An aspartate set among aromatic side chains marked the binding site on this target, an ASCH domain-containing protein from Gammaproteobacteria. A 65-residue helical minibinder was altered against it in successive rounds, each compared with the best design so far, called the reference. All structures and all changes in binding came from computation rather than experiment.

Target sequence: MRLASIEEDYWRLRNGEESHRNNPETFWIPTLDARKSLKIGDAAQIILEIEFEDENGDVYVESERGYVIVSELVSDKFIGILDFQPSCIDPDELGVYLGFGVEIPFSVEHIIDISRPPQSYIDWQLGQKPERRWSRN

Starting binder: VSAAPPEEARRVIERARELRAAGPGSASYRDYQDLWEVAASRERYGLSDEDYEEGWAFLRDFRRR

A model of the two together, with the target as the first chain:
Amino acid sequence: MRLASIEEDYWRLRNGEESHRNNPETFWIPTLDARKSLKIGDAAQIILEIEFEDENGDVYVESERGYVIVSELVSDKFIGILDFQPSCIDPDELGVYLGFGVEIPFSVEHIIDISRPPQSYIDWQLGQKPERRWSRN
Amino acid sequence: VSAAPPEEARRVIERARELRAAGPGSASYRDYQDLWEVAASRERYGLSDEDYEEGWAFLRDFRRR
């Protein structure tokens, strides 16, 4: 299963391990053991980096931090259900992948926080059909 | 990730109570996101049972509209 890239998807996940290495006193992440032990129903915080092009053709990237709820374990990677709406993306815009309820592929290096919602919230969220599905090919 | 100050967490919970009282249609996506970060980090912010339950009730109500 591939991870998202700016070149193919116009978005990617920030490497939280790299961010922690660069700013160890101010950018905390869970231990590797905790991140590897992530299970279905756990919430993981990730940072989306989303590409935009302005009216002049200049390209920039906006960062947005939020949670996903783990729905599937795929080899050494995860699928999470996006549980926020990126502020820089119009929810009504056609052809845009990102939004509430879409599948997000991620790895241990992308996890910057771990939590577990109440079981009723997990059951409700994981009982929904994903708004968009990520290919496992 | 950096933790928000405890006073910020209290303001976020108080905001959630106000929005639930006013009706779920008054909350923005930003209100949802801010509360997710506080509710997800119960131990970090020292949330009482009451505040924790309020936070998750808000998130659930927002998603059901």

In the starting model, the binder's second helix lay across the target's strands, and its third helix met the target's Phe100, Pro117, Pro118, Tyr121 and Trp124. The aspartate, target Asp83, accepted hydrogen bonds from binder Tyr32 and Trp36 and formed a salt bridge with binder Arg63.

For the binder carrying R60L, the predicted association with the target was strongly favored over the starting design. Arg60, in the third helix, had only grazed target Tyr121, whereas leucine packed against both Tyr121 and Trp124. A compact hydrocarbon side chain probably suited these rings better than a long, charged one. Elsewhere, binder Trp36 gained contact with target Pro117 and binder Glu37 with target Tyr67, while binder Val1 lost its hold on target Trp28 and Ile112. This design became the reference.

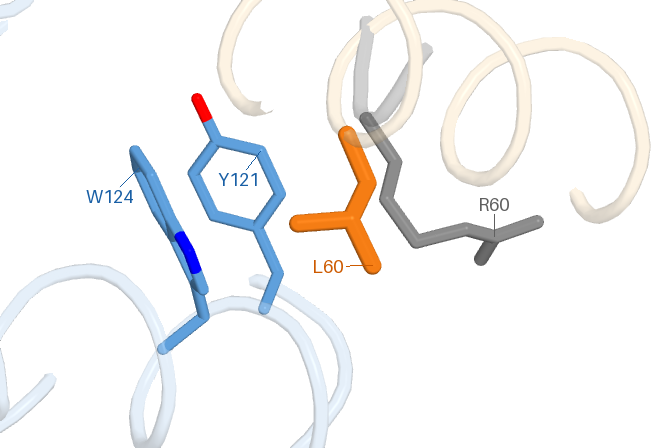
R60L beside target Tyr121 and Trp124, with the old side chain in gray, the new one in orange and target residues in blue. The close-ups each come from a single predicted structure, whose polar contacts are dashed; some don't hold up in repeat predictions, and the text doesn't count them.

For the E37R variant, the computed strength of binding shrank sharply. Glu37, in the second helix, had hydrogen-bonded to target Gln45, formed a salt bridge with Arg65 and rested on Tyr67. Arginine made no lasting contact, and binder Trp36 lost target Pro117. The reversed charge was probably repelled by target Arg65, and the replacement was dropped.

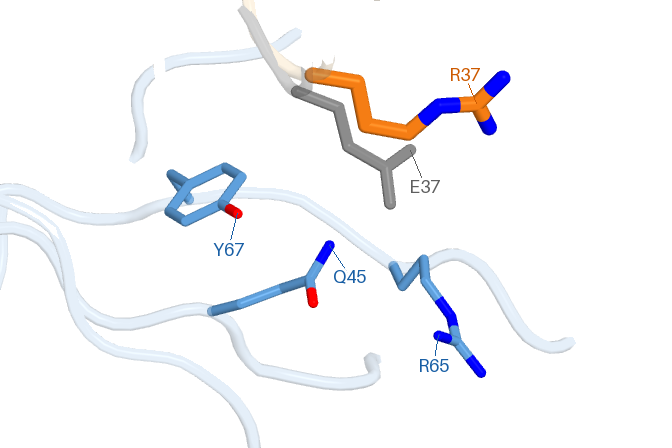
E37R with target Gln45, Arg65 and Tyr67.

With S2N+W36F, modelled binding got better. Position 2, in a loop, had no persistent target contact as either serine or asparagine. In the second helix, Trp36 had packed against target Ala43, Tyr67, Ile69, Asp83 and Pro117. Phenylalanine kept Ala43, Tyr67 and Asp83 and added Tyr121, while giving up Ile69, Pro117 and the hydrogen bond to Asp83. A better fit of the smaller ring was a plausible explanation, although neither replacement was tested alone. Both were carried into the new reference.

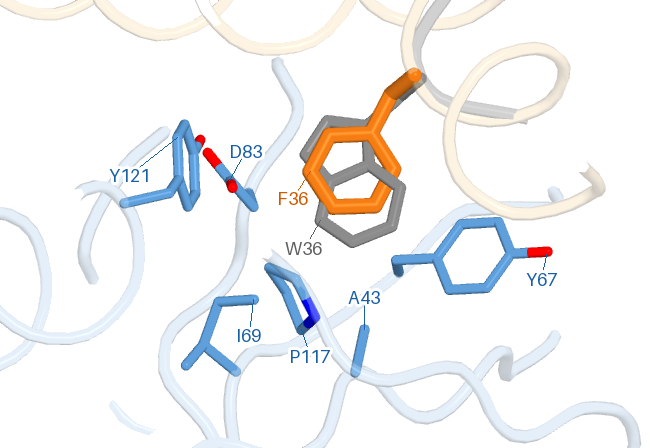
W36F among target Ala43, Tyr67, Ile69, Asp83, Pro117 and Tyr121.

Y32F+L60I was predicted to make the binder hold the target less well. Without its hydroxyl, position 32 in the second helix still packed against target Asp83 and Phe100 but no longer hydrogen-bonded to Asp83 and Tyr121. Isoleucine, which branches closer to the backbone than leucine, kept target Tyr121 at position 60 but lost Trp124. Either loss could have accounted for the decline, and the pair was set aside.

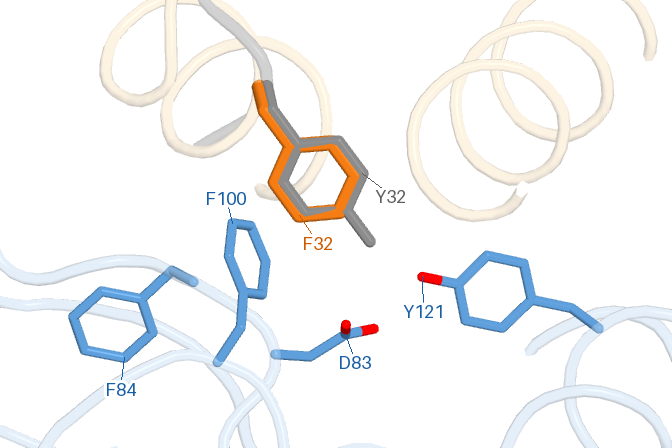
Y32F with target Asp83, Phe84, Phe100 and Tyr121.

With L59M in the third helix, the computed association was strongly disfavored relative to the reference. Leu59 had been at the very edge of contact with target Tyr121, and methionine packed against that ring. The added contact did not explain the result, and leucine was retained.

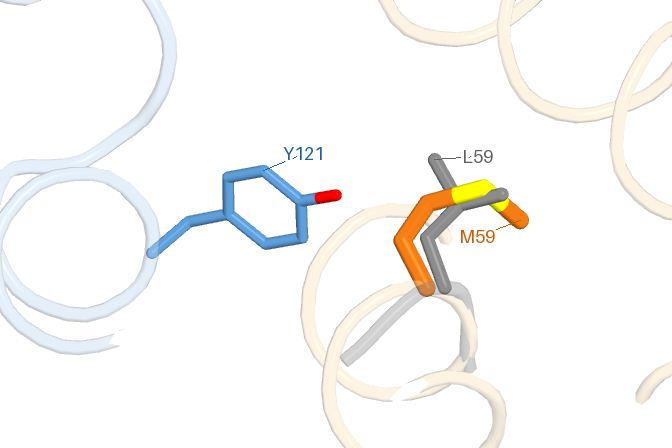
L59M next to target Tyr121.

For the L59I variant, the expected strength of binding persisted at about the same level. Isoleucine also packed against target Tyr121, and binder Arg63 gained contact with the same ring. Since methionine and isoleucine reached the same partner with very different outcomes, contact with Tyr121 was a poor guide at this position. The reference stayed as it was.

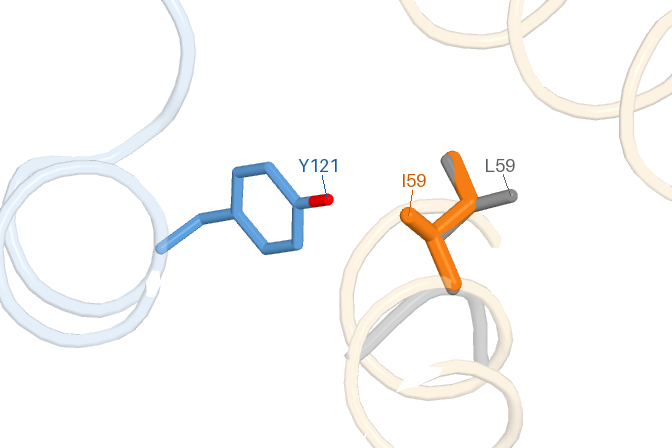
L59I next to target Tyr121.

When it came to E37W, predicted binding got worse. Tryptophan lay against target Arg65 and Tyr67 but lacked the glutamate's salt bridge to Arg65 and hydrogen bond to Gln45. Aromatic packing apparently could not stand in for an acidic group on this polar patch, although the penalty was milder than with arginine. Glu37 was kept.

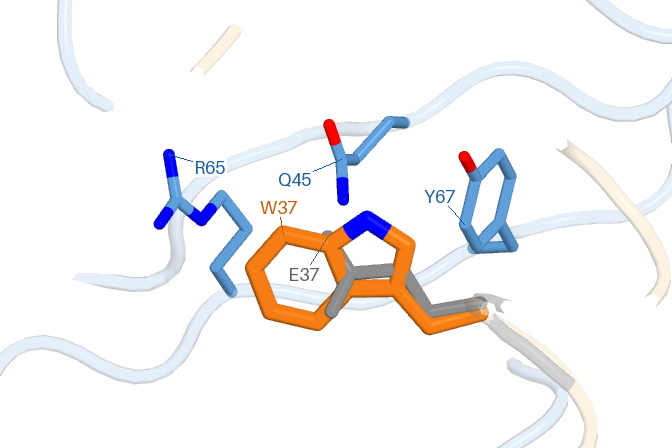
E37W with target Gln45, Arg65 and Tyr67.

A40F made the binder much poorer at binding in the model. Ala40, in the second helix, had rested on target Tyr67 and hydrogen-bonded through its backbone to Ser115. Phenylalanine preserved both interactions and added packing with target Ala43, Asp83, Ser115 and Pro117. Binder Gln33, Phe36 and Arg63 also found new partners, but binder Tyr32 lost its hydrogen bond to Asp83 and its packing on Asp83 and Phe100. The large ring may have shifted the helix from its seat, and it was not adopted.

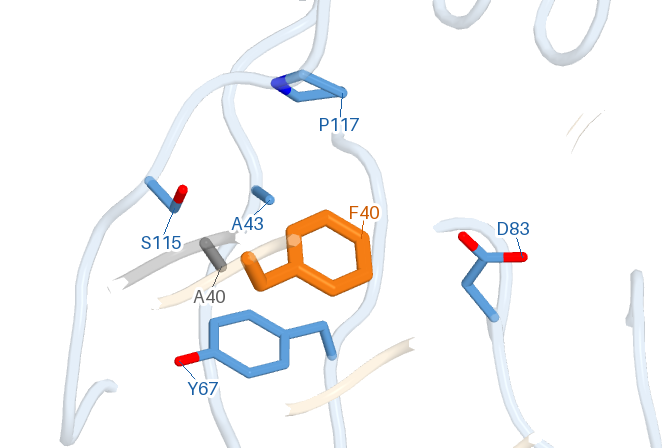
A40F among target Ala43, Tyr67, Asp83, Ser115 and Pro117.

For the binder carrying Y32W, the modelled association was less favorable than that of the reference. Tryptophan maintained packing with target Asp83 and Phe100 and extended it to Phe84, but the tyrosine's hydrogen bonds to Asp83 and Tyr121 disappeared. This single replacement suggested that the hydroxyl was worth more than extra ring surface. Tyrosine remained.

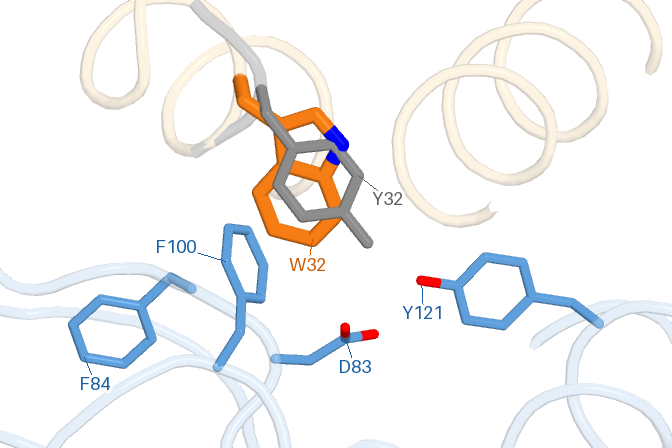
Y32W with target Asp83, Phe84, Phe100 and Tyr121.

For the S41Q variant, the predicted strength of binding held roughly steady. Ser41, in the loop after the second helix, had only brushed target Tyr67, and the longer glutamine formed a hydrogen bond to it. Such a bond may do little more than replace one made to water. The replacement was not carried forward.

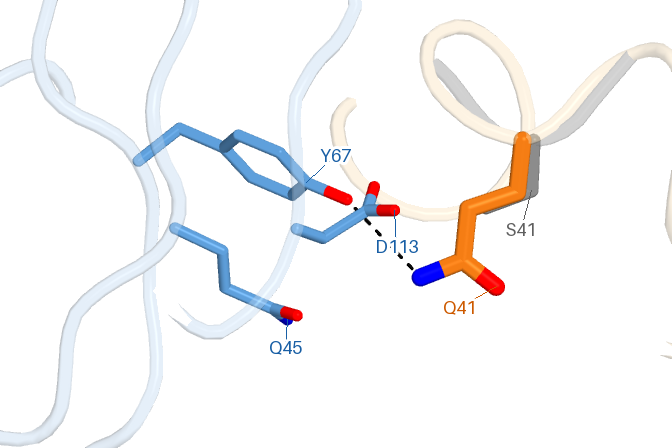
S41Q near target Gln45, Tyr67 and Asp113.

With E37D+Y52E, computed binding stayed about where it was. The shorter aspartate kept the hydrogen bond to target Gln45 but lost the Arg65 salt bridge and the Tyr67 contact. In the third helix, Tyr52 had packed against target Pro118, whereas glutamate found no stable partner. Unless the replacements offset each other, these lost contacts were dispensable, and a negative charge at position 37 may have mattered more than a direct salt bridge. The reference was unchanged.

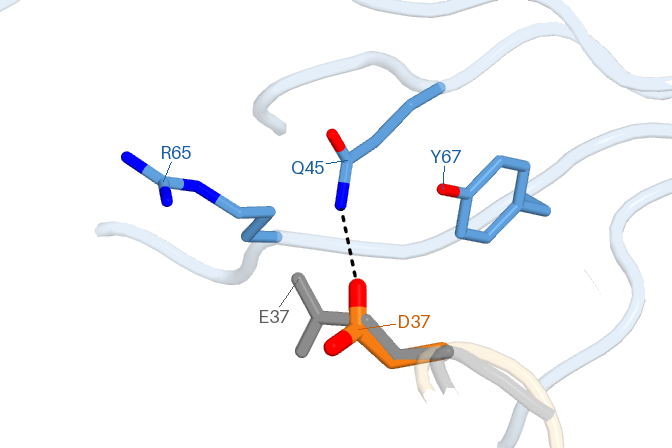
E37D with target Gln45, Arg65 and Tyr67.

A40V+Y52W was expected to weaken binding greatly. Valine kept the alanine's interactions and added packing on target Ser115, while tryptophan touched target Pro118 as tyrosine had. Binder Arg63 gained hydrogen bonds to target Tyr121 and Gln125, but binder Phe36 lost target Ala43 and binder Glu37 lost target Tyr67. Crowding at position 40 would agree with the A40F result, though a contribution from Y52W could not be excluded. Neither was kept.

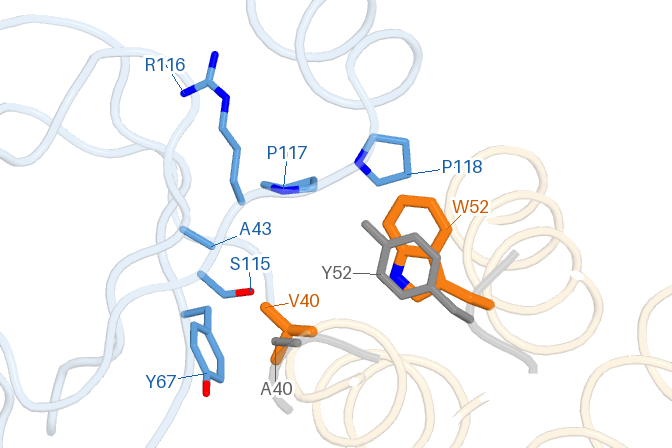
A40V+Y52W with target Ala43, Tyr67, Ser115, Arg116, Pro117 and Pro118.

For the binder carrying Y32M+W56G, the predicted association was far less favorable than that of the reference. Methionine sustained none of the contacts of Tyr32. Trp56, in the third helix, had covered target Pro117, Pro118 and Tyr121, whereas glycine scarcely reached Pro118. Binder Phe36 and Ala40 gained contacts, but binder Tyr29 left target Phe100 and binder Glu37 lost its bonds to target Gln45 and Arg65. Removing both aromatic side chains probably unsettled the whole interface, with the share of each unknown. The pair was discarded.

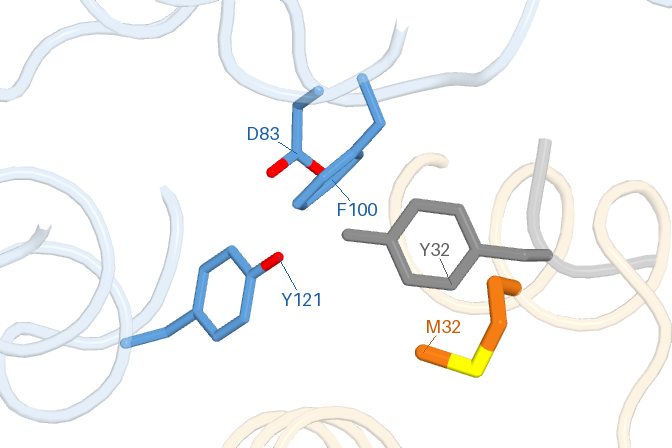
Y32M with target Asp83, Phe100 and Tyr121.

For the Q33E variant, the modelled strength of binding fell. Gln33, in the second helix, had packed against target Phe84 and hydrogen-bonded to the backbone of target Arg65. Glutamate kept the packing but lost the bond and brought a negative charge close to target Glu64, a likely source of repulsion. Binder Glu37 also lost its bond to target Gln45. Glutamine was retained.

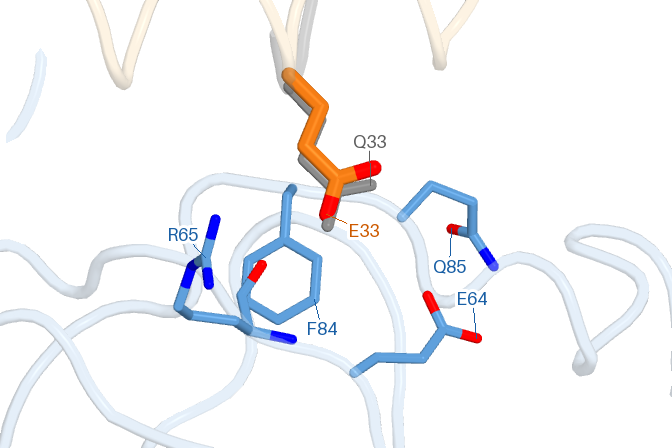
Q33E with target Glu64, Arg65, Phe84 and Gln85.

With F36Y, computed binding got worse. The added hydroxyl restored a hydrogen bond to target Asp83, and the ring still met Tyr67 and Asp83, but it lost Ala43 and Tyr121. Binder Tyr32 stopped packing on target Asp83, and binder Glu37 on target Tyr67. Both tyrosine and tryptophan had bonded to the aspartate from this position without reaching Tyr121, which suggested that the placement of the ring mattered more than the bond. Phe36 stayed.

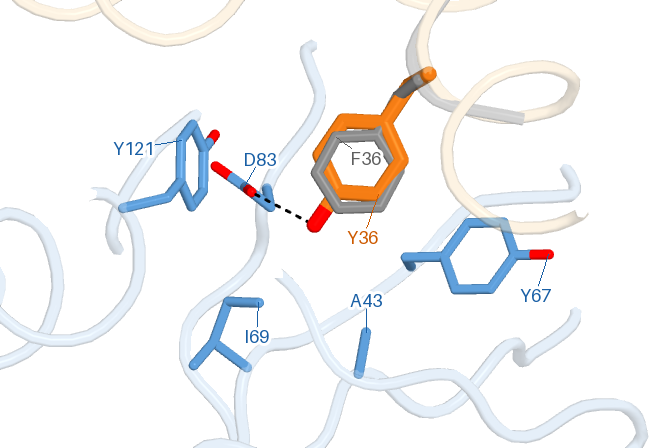
F36Y among target Ala43, Tyr67, Ile69, Asp83 and Tyr121.

Q33G was predicted to leave the binder holding the target about as well as before. Glycine gave up the contacts with target Phe84 and the Arg65 backbone, and binder Glu37 again lost its bond to target Gln45. Because these losses were tolerated, the earlier cost of Q33E more likely arose from its charge. The reference was kept.

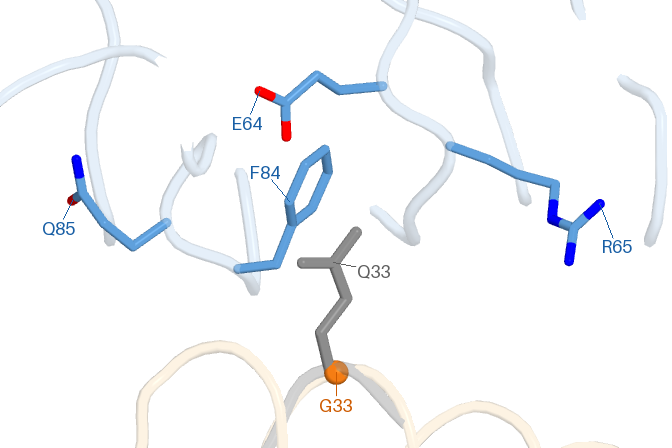
Q33G with target Glu64, Arg65, Phe84 and Gln85.

For the binder carrying Y29Q+R63F, the expected association was heavily disfavored relative to the reference. Glutamine at position 29, in the second helix, kept the tyrosine's contact with target Gln85 but lost Phe100. Phenylalanine at position 63, in the third helix, packed on target Phe100 and Trp124 as arginine had, but could not form the salt bridge to Asp83. Binder Tyr32 also lost its packing on Asp83, and binder Gln33 and Glu37 lost their hydrogen bonds. Leaving the aspartate without its countercharge was a plausible cause, but the replacements were not separated, and both were dropped.

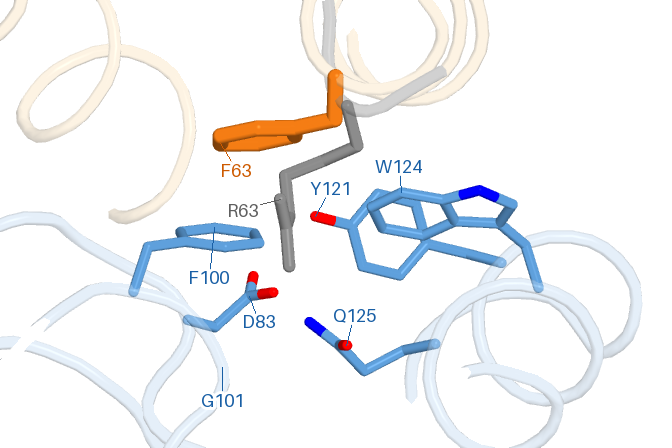
R63F with target Asp83, Phe100, Gly101, Tyr121, Trp124 and Gln125.

The best design overall carried S2N+W36F+R60L and was predicted to bind far better than the starting binder.

Final binder: VNAAPPEEARRVIERARELRAAGPGSASYRDYQDLFEVAASRERYGLSDEDYEEGWAFLLDFRRR

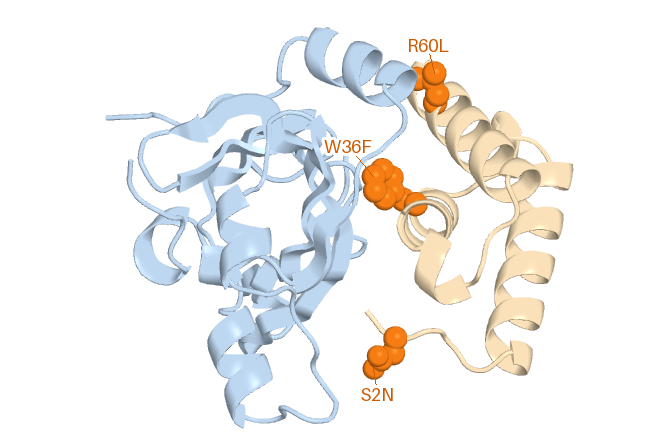
The final complex, with the target in pale blue, the binder in pale orange and the side chains that differ from the start as orange spheres.

The predictions favored a binder that met target Asp83 with polar partners and covered the surrounding rings with well-fitted nonpolar surface. The clearest gain came from leucine at binder position 60, against target Tyr121 and Trp124. Position 32 favored tyrosine, bonded to target Asp83 and Tyr121, while position 36 did best with phenylalanine and position 37 with an acidic side chain near target Gln45 and Arg65. Binder Tyr29 on target Phe100, Trp56 on the target prolines and Arg63 on the aspartate also appeared worth keeping, although each was replaced only as part of a pair. Binder positions 33 and 41, and probably 52, were more forgiving.

The predictions argued against a positive charge or a bulky ring at binder position 37, a negative charge at 33, methionine at 59 and side chains larger than alanine at 40. Added contacts alone did not improve predicted binding, particularly when they came at the expense of the arrangement around target Asp83.